Student: The target is a polyketide cyclase from Acinetobacter, possibly just one domain of it, and the binder is a 64-residue miniprotein.

Target sequence: MRLPPEKVFDIFTHHENYRQIPLVLNTKLIQQGKLHPSNGQNAIREIHFVGGSLKEVVTDMHYPFYWEYLFLKWPLPVQHLGGRMQFDAVENGTLVTWSTQYNADRLPKIVAKTIDSLSKGFLLYAAKALAKIALKRHENIKLMMFNNR

Starting binder: MRTLEFLEQYQKILADLPGKIVSVSFDDDNMLVVEYYDDNGNKRIMPIMVLLFDDDDDDDEEER

The predicted pose of the binder on its target:
Amino acid sequence: MRLPPEKVFDIFTHHENYRQIPLVLNTKLIQQGKLHPSNGQNAIREIHFVGGSLKEVVTDMHYPFYWEYLFLKWPLPVQHLGGRMQFDAVENGTLVTWSTQYNADRLPKIVAKTIDSLSKGFLLYAAKALAKIALKRHENIKLMMFNNR
Amino acid sequence: MRTLEFLEQYQKILADLPGKIVSVSFDDDNMLVVEYYDDNGNKRIMPIMVLLFDDDDDDDEEER
């Protein structure tokens, strides 16, 4: 396996790689994580993008299988309830599952729809940017995404 | 084509959700979006993306 879960995990957790995400201007590690020098559990990362910034804490990490995070501060008027990236070895590759959750109670429908579109757009383009790093570093690897169009 | 692997992963996630699913949809952004009520009755929205990094040597070439 040319791109095992360990390598994909390292790419997707390293905060400096997030500078490749569209509209991200800079990233900082403002608190070092537990047991590793940079991005382990309790690491706090700050991401500066066009239109604002966010802080996230790494709430759990089980290398190389999964990690979880929570936004401590972000510009949207909705409560973030956690995000998770999971990395699975499958027969001919590495499967990455990236999910996030937010509270949708008491949001006007227009606001909820806007937040839904922004969060999905961020997830898509962040995933593509991080995947591009992996594809540049490793030959003969193909990225597949489920496409229902 | 590895469509079954994606569907199996989505199924695992949906089976493990606490609470009550209100809707599940795919959109043009290659995402599953789940809307559900958690165990406290609060509504949550959970977008899910699955990526597969596939070893070409094994191929199944066809994305075209």

Where do they meet?

Tutor: The binder's third strand pairs with the target strand around T94 to A104 and with the target's tail near M144, beside a helix carrying K120, L123 and L124. The binder's helix lies against that tail. All structures and outcomes here are computed predictions, not measurements.

Student: Say we put F53→I, D58→M and E61→I into the binder. Gain, loss or no real change?

Tutor: A predicted loss. Binder F53 fills a hydrophobic pocket in the target. Isoleucine still touches V8, F12 and A131 but loses L3, V96, L135 and others, and the pose shifts. The other two positions make no lasting contact, so an underfilled pocket is the likeliest cause.

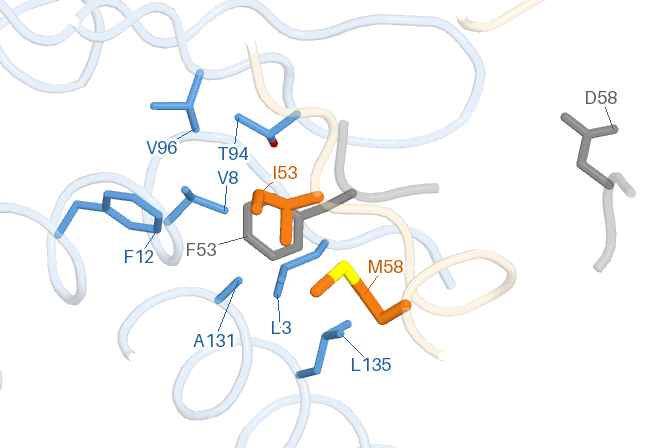
F53→I and D58→M with target residues including V8, F12 and A131, showing old side chains in gray, new ones in orange and the target in blue. Dashes in these pictures mark polar contacts in a single prediction; the discussion ignores those that don't recur across predictions.

Student: Weaker or stronger with D29→N, Y36→S and I45→V?

Tutor: Weaker, the prediction says, and in a different pose. Position 36 loses its hydrogen bond to target Q101, position 29 leaves L124, and the backbone at 45 pairs with T100 instead of Y102. The shorter side chains may hold the strand in register less well.

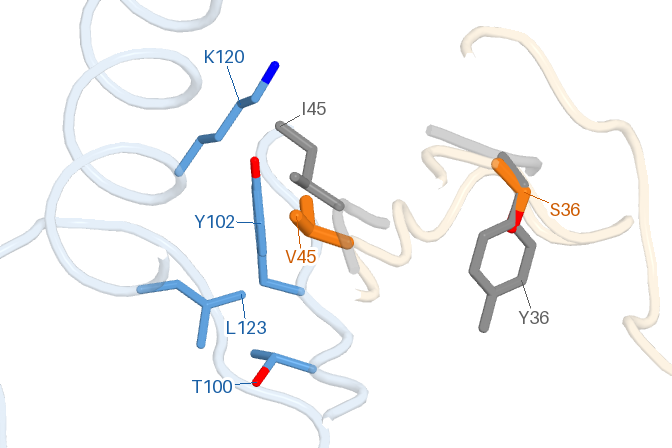
I45→V and Y36→S with target T100, Y102, K120 and L123, the old binder overlaid on the new pose.

Student: What do M1→S, K43→L and M49→L do to complex formation?

Tutor: It is predicted to be favored, so this becomes the working design. Binder L43 keeps the lysine's contacts with target A104 and D105. L49 keeps the backbone pairing with W98 and touches L124, but gives up L123 and M145. S1 has no steady partner, and binder L52 gains target G93. These contacts don't clearly explain the gain.

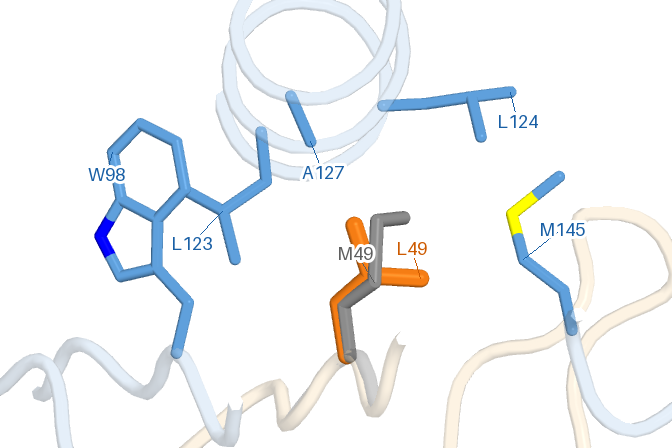
M49→L with target W98, L123, L124 and M145.

Student: Could F6→Y, N30→Q and D57→L boost binding?

Tutor: No, predicted binding falls sharply. Binder F6 rests on target M144, M145 and F146, while N30 hydrogen-bonds to the F146 backbone. Neither replacement keeps those contacts, and L57 only grazes K142. The added hydroxyl and longer amide may fit poorly against the tail.

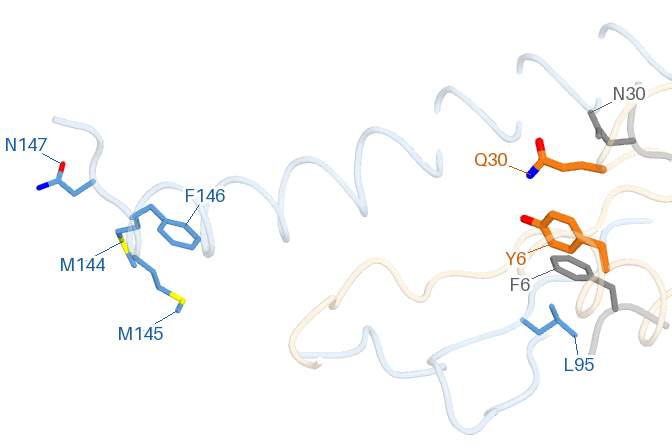
F6→Y and N30→Q with target M144, M145 and F146.

Student: Do D27→Q, R44→N and M46→Y undermine what the working design does well?

Tutor: Yes, severely: the prediction no longer places the binder reliably. D27 normally forms a salt bridge with target K120, R44 hydrogen-bonds to Q101, and M46 lies over S99 and Q101. Removing the charges or adding a bulky ring could each disturb this region.

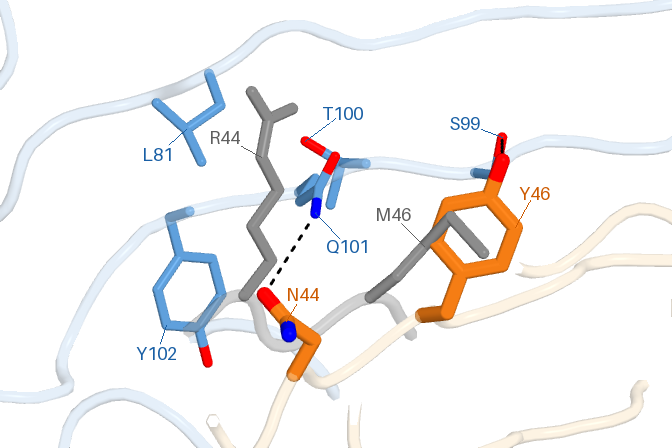
M46→Y and R44→N with target L81, S99 and Q101.

Student: Say we introduce F6→Q, Y10→F and D59→Y. Gain or loss?

Tutor: A loss is expected. Binder positions 6 and 10 both let go of target F146, as does T3, and Y59 finds no partner. Polar glutamine probably substitutes poorly for a ring on this greasy patch.

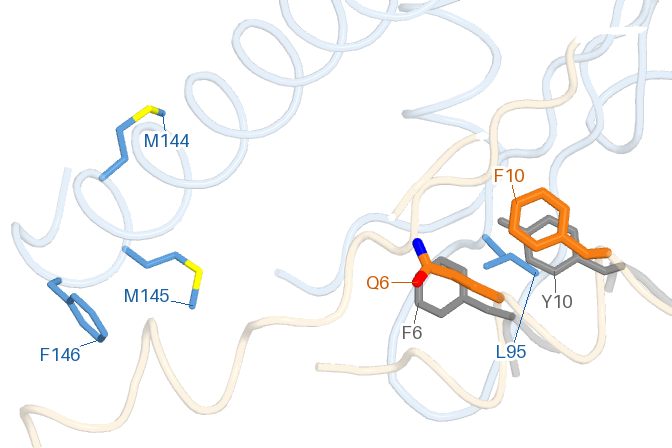
F6→Q and Y10→F with target M144, M145 and F146.

Student: Weaker or stronger with F6→W, Y10→W and L52→I?

Tutor: Predicted weaker. Both tryptophans keep their predecessors' partners, but binder L7 loses target F146 and N30 loses its hydrogen bond there, perhaps through crowding. I52 keeps L95 and its backbone pairing with M144, but no longer nestles against M144 or G93.

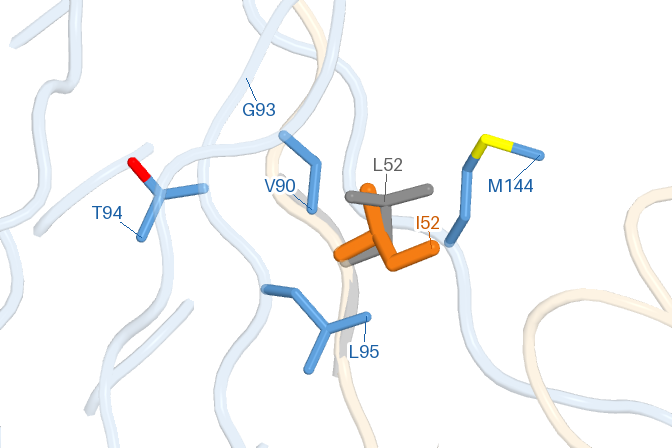
L52→I with target G93, L95 and M144.

Student: How does the complex fare with F26→Q, L51→F and D56→E?

Tutor: It is predicted to be strongly disfavored. Position 26 loses target F146 and N148. F51 still reaches F12 and now rests on V96, but leaves L143 and M145, while E56 loses the backbone pairing with N140. All three loosen contact with the target's tail, which may explain the drop.

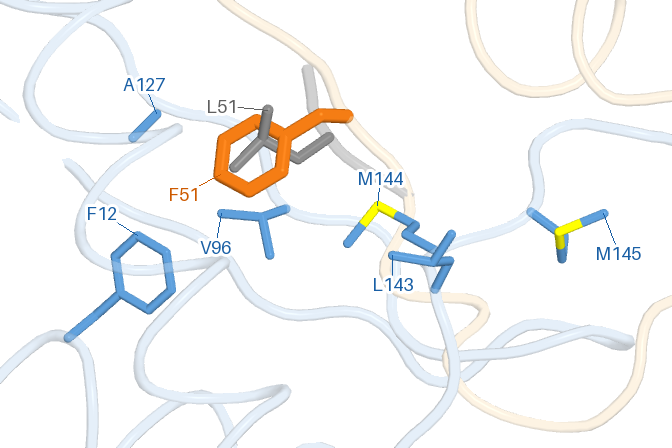
L51→F with target F12, V96, L143 and M145.

Student: Could R44→L, L49→D and D57→Y strengthen binding?

Tutor: No, the predicted loss is large, with no dependable pose. Aspartate at 49 would put a charge where leucine meets target L124, and leucine at 44 cannot make arginine's hydrogen bond to Q101. Either could be responsible; position 57 has no steady contact to lose.

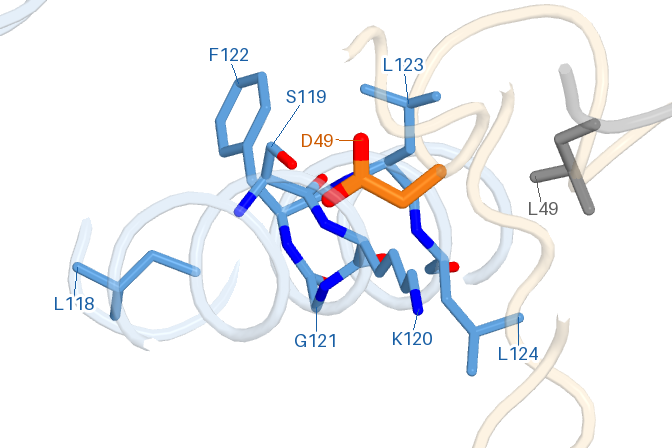
L49→D with target K120, L123 and L124, the variant overlaid on the earlier pose.

Student: Do F6→I, I45→V and M46→R undermine the working design?

Tutor: Yes, heavily, by the prediction. Binder I6 leaves the target's tail and only brushes L95. V45 holds Y102 but loses A104, while R46 gains a hydrogen bond to Q101 and loses S99. That bond apparently cannot offset the lost packing.

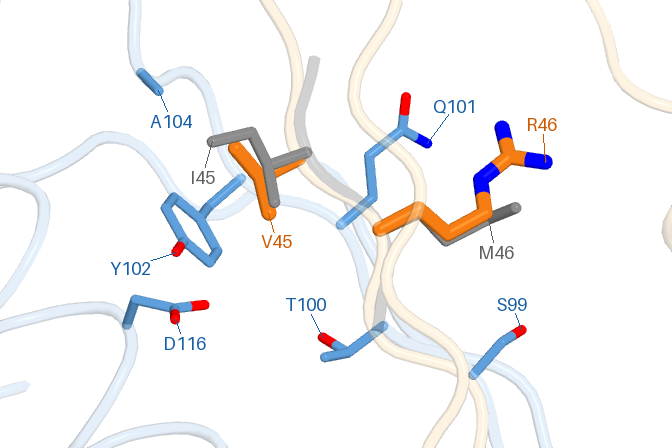
I45→V and M46→R with target S99, Q101, Y102 and A104.

Student: Say we make Q9→L, I45→M and V50→A. Gain or loss?

Tutor: A large predicted loss, and the binder's placement becomes uncertain. Leucine cannot reproduce Q9's hydrogen bond to target T97, and alanine offers L95 less surface than V50 does. Methionine also favors strands less than isoleucine, which might weaken the pairing with Y102.

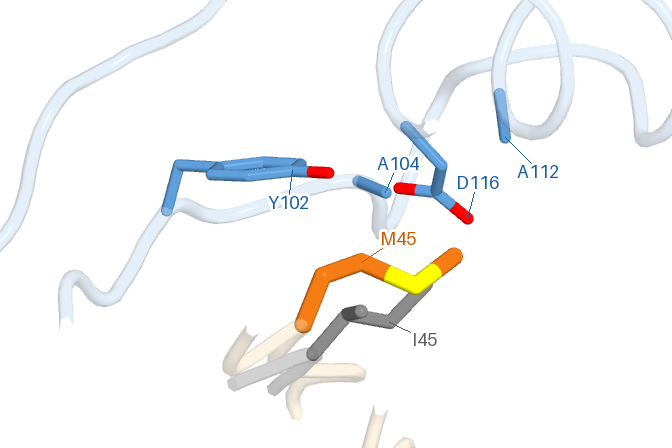
I45→M with target Y102 and A104.

Student: Weaker or stronger with E8→K, M31→I and D58→I?

Tutor: Predicted stronger, and this is now the working design. Binder I31 keeps target K120 but gives up L123 and L124, while K8 and I58 have no steady partners. The contacts offer little explanation. Isoleucine may stabilize the binder's strand, or shedding negative charge may help, but neither idea is tested alone.

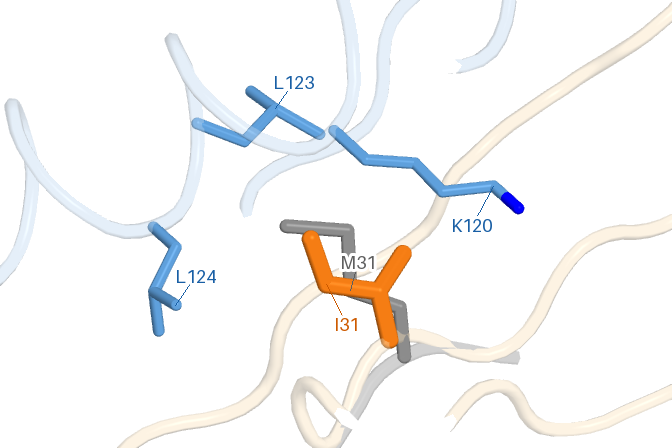
M31→I with target K120, L123 and L124.

Student: What is the effect of E5→I, I13→Q and M46→R on complex formation?

Tutor: It is predicted to be strongly disfavored, and no trustworthy pose emerges. Binder E5 touches target V90 near the like-charged E91, and I13 only skims T97. Arginine in place of methionine over S99 and Q101 is a suspect, though the helix substitutions could also matter.

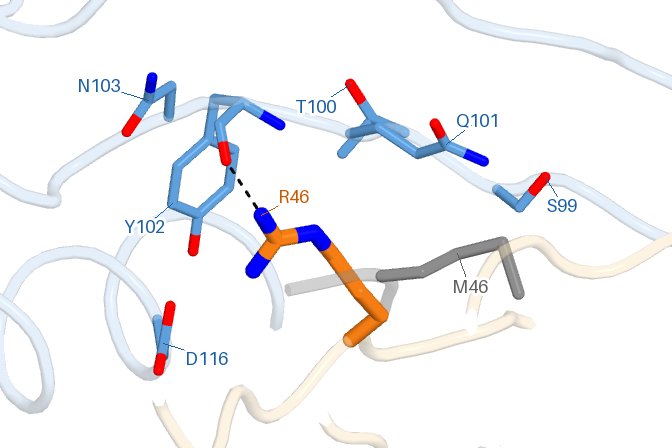
M46→R with target S99, T100 and Q101.

Student: Could F6→L, L43→I and F53→K boost binding?

Tutor: No, expected binding drops steeply and the pose shifts. Binder K53 only grazes target L3, N92 and L135, presumably because a charge is costly in that hydrophobic pocket. L6 also loses the tail, and I43 trades its backbone bonds with A104 and D105 for contact with L81.

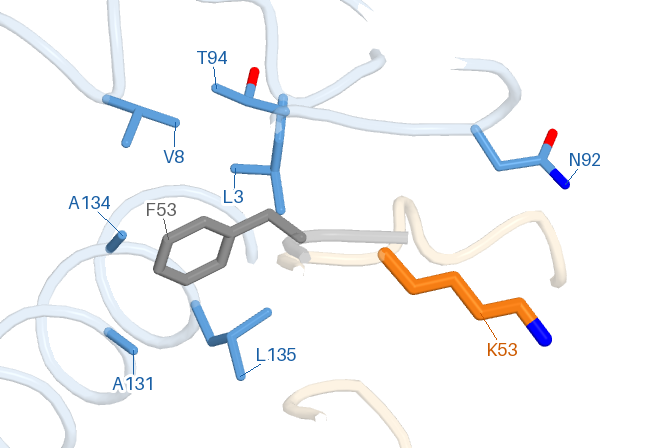
F53→K with target L3, V8, N92 and L135.

Student: Do I13→Q, M46→R and P47→I undermine the working design?

Tutor: Yes, greatly, and the modelled pose changes. Binder position 47 pairs with target W98 instead of T100, and R46 moves along to T97 and S99, while Q13 hardly engages. The strand has slipped, perhaps because proline helps set its register.

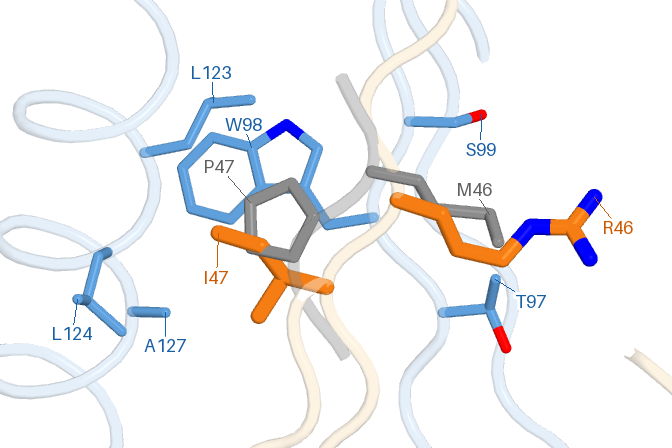
P47→I and M46→R with target T97, W98, S99 and L123, the old binder overlaid on the new pose.

Student: Say we combine I45→V, M46→R and E63→N. Gain or loss?

Tutor: A large loss is predicted. Binder V45 loses target A104, R46 keeps S99 but loses Q101, and F6 slips off M144 and F146. Position 63 makes no steady contact, which points to the strand substitutions without separating them.

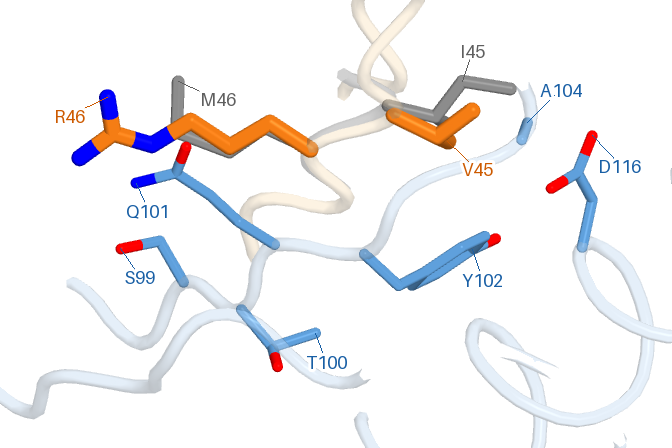
I45→V and M46→R with target S99, Q101, Y102 and A104.

Student: Which design comes out best overall?

Tutor: The one carrying M1→S, E8→K, M31→I, K43→L, M49→L and D58→I. It is predicted to bind better than the starting binder, with a confidently modelled interface.

Final binder: SRTLEFLKQYQKILADLPGKIVSVSFDDDNILVVEYYDDNGNLRIMPILVLLFDDDDIDDEEER

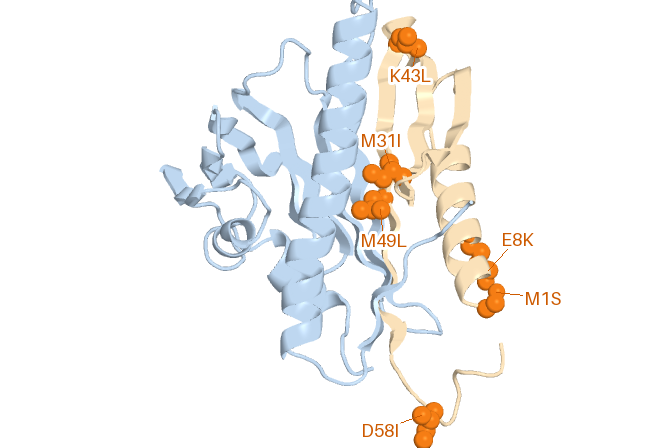
The final complex, with the target in pale blue, the binder in pale orange and side chains that differ from the start as orange spheres.

Student: So what does this target want?

Tutor: The predictions favor a strand, binder positions 43 to 55, paired in register with the target's strand and tail. Along it, they favor F53's ring in the hydrophobic pocket, leucines at 49, 51 and 52, and I45, M46 and P47 facing target S99 to A104. Around target F146, they favor binder F6, Y10 and F26 as an aromatic cluster, with N30 bonding to the backbone. The best design also keeps polar links from binder Q9 to target T97, D27 to K120, and Y36 and R44 to Q101.

They argue against a smaller or charged residue at 53, a charge at 49, valine at 45, arginine at 46 and every replacement tried at 6. Since substitutions always come in groups, each of these single-position preferences remains an inference.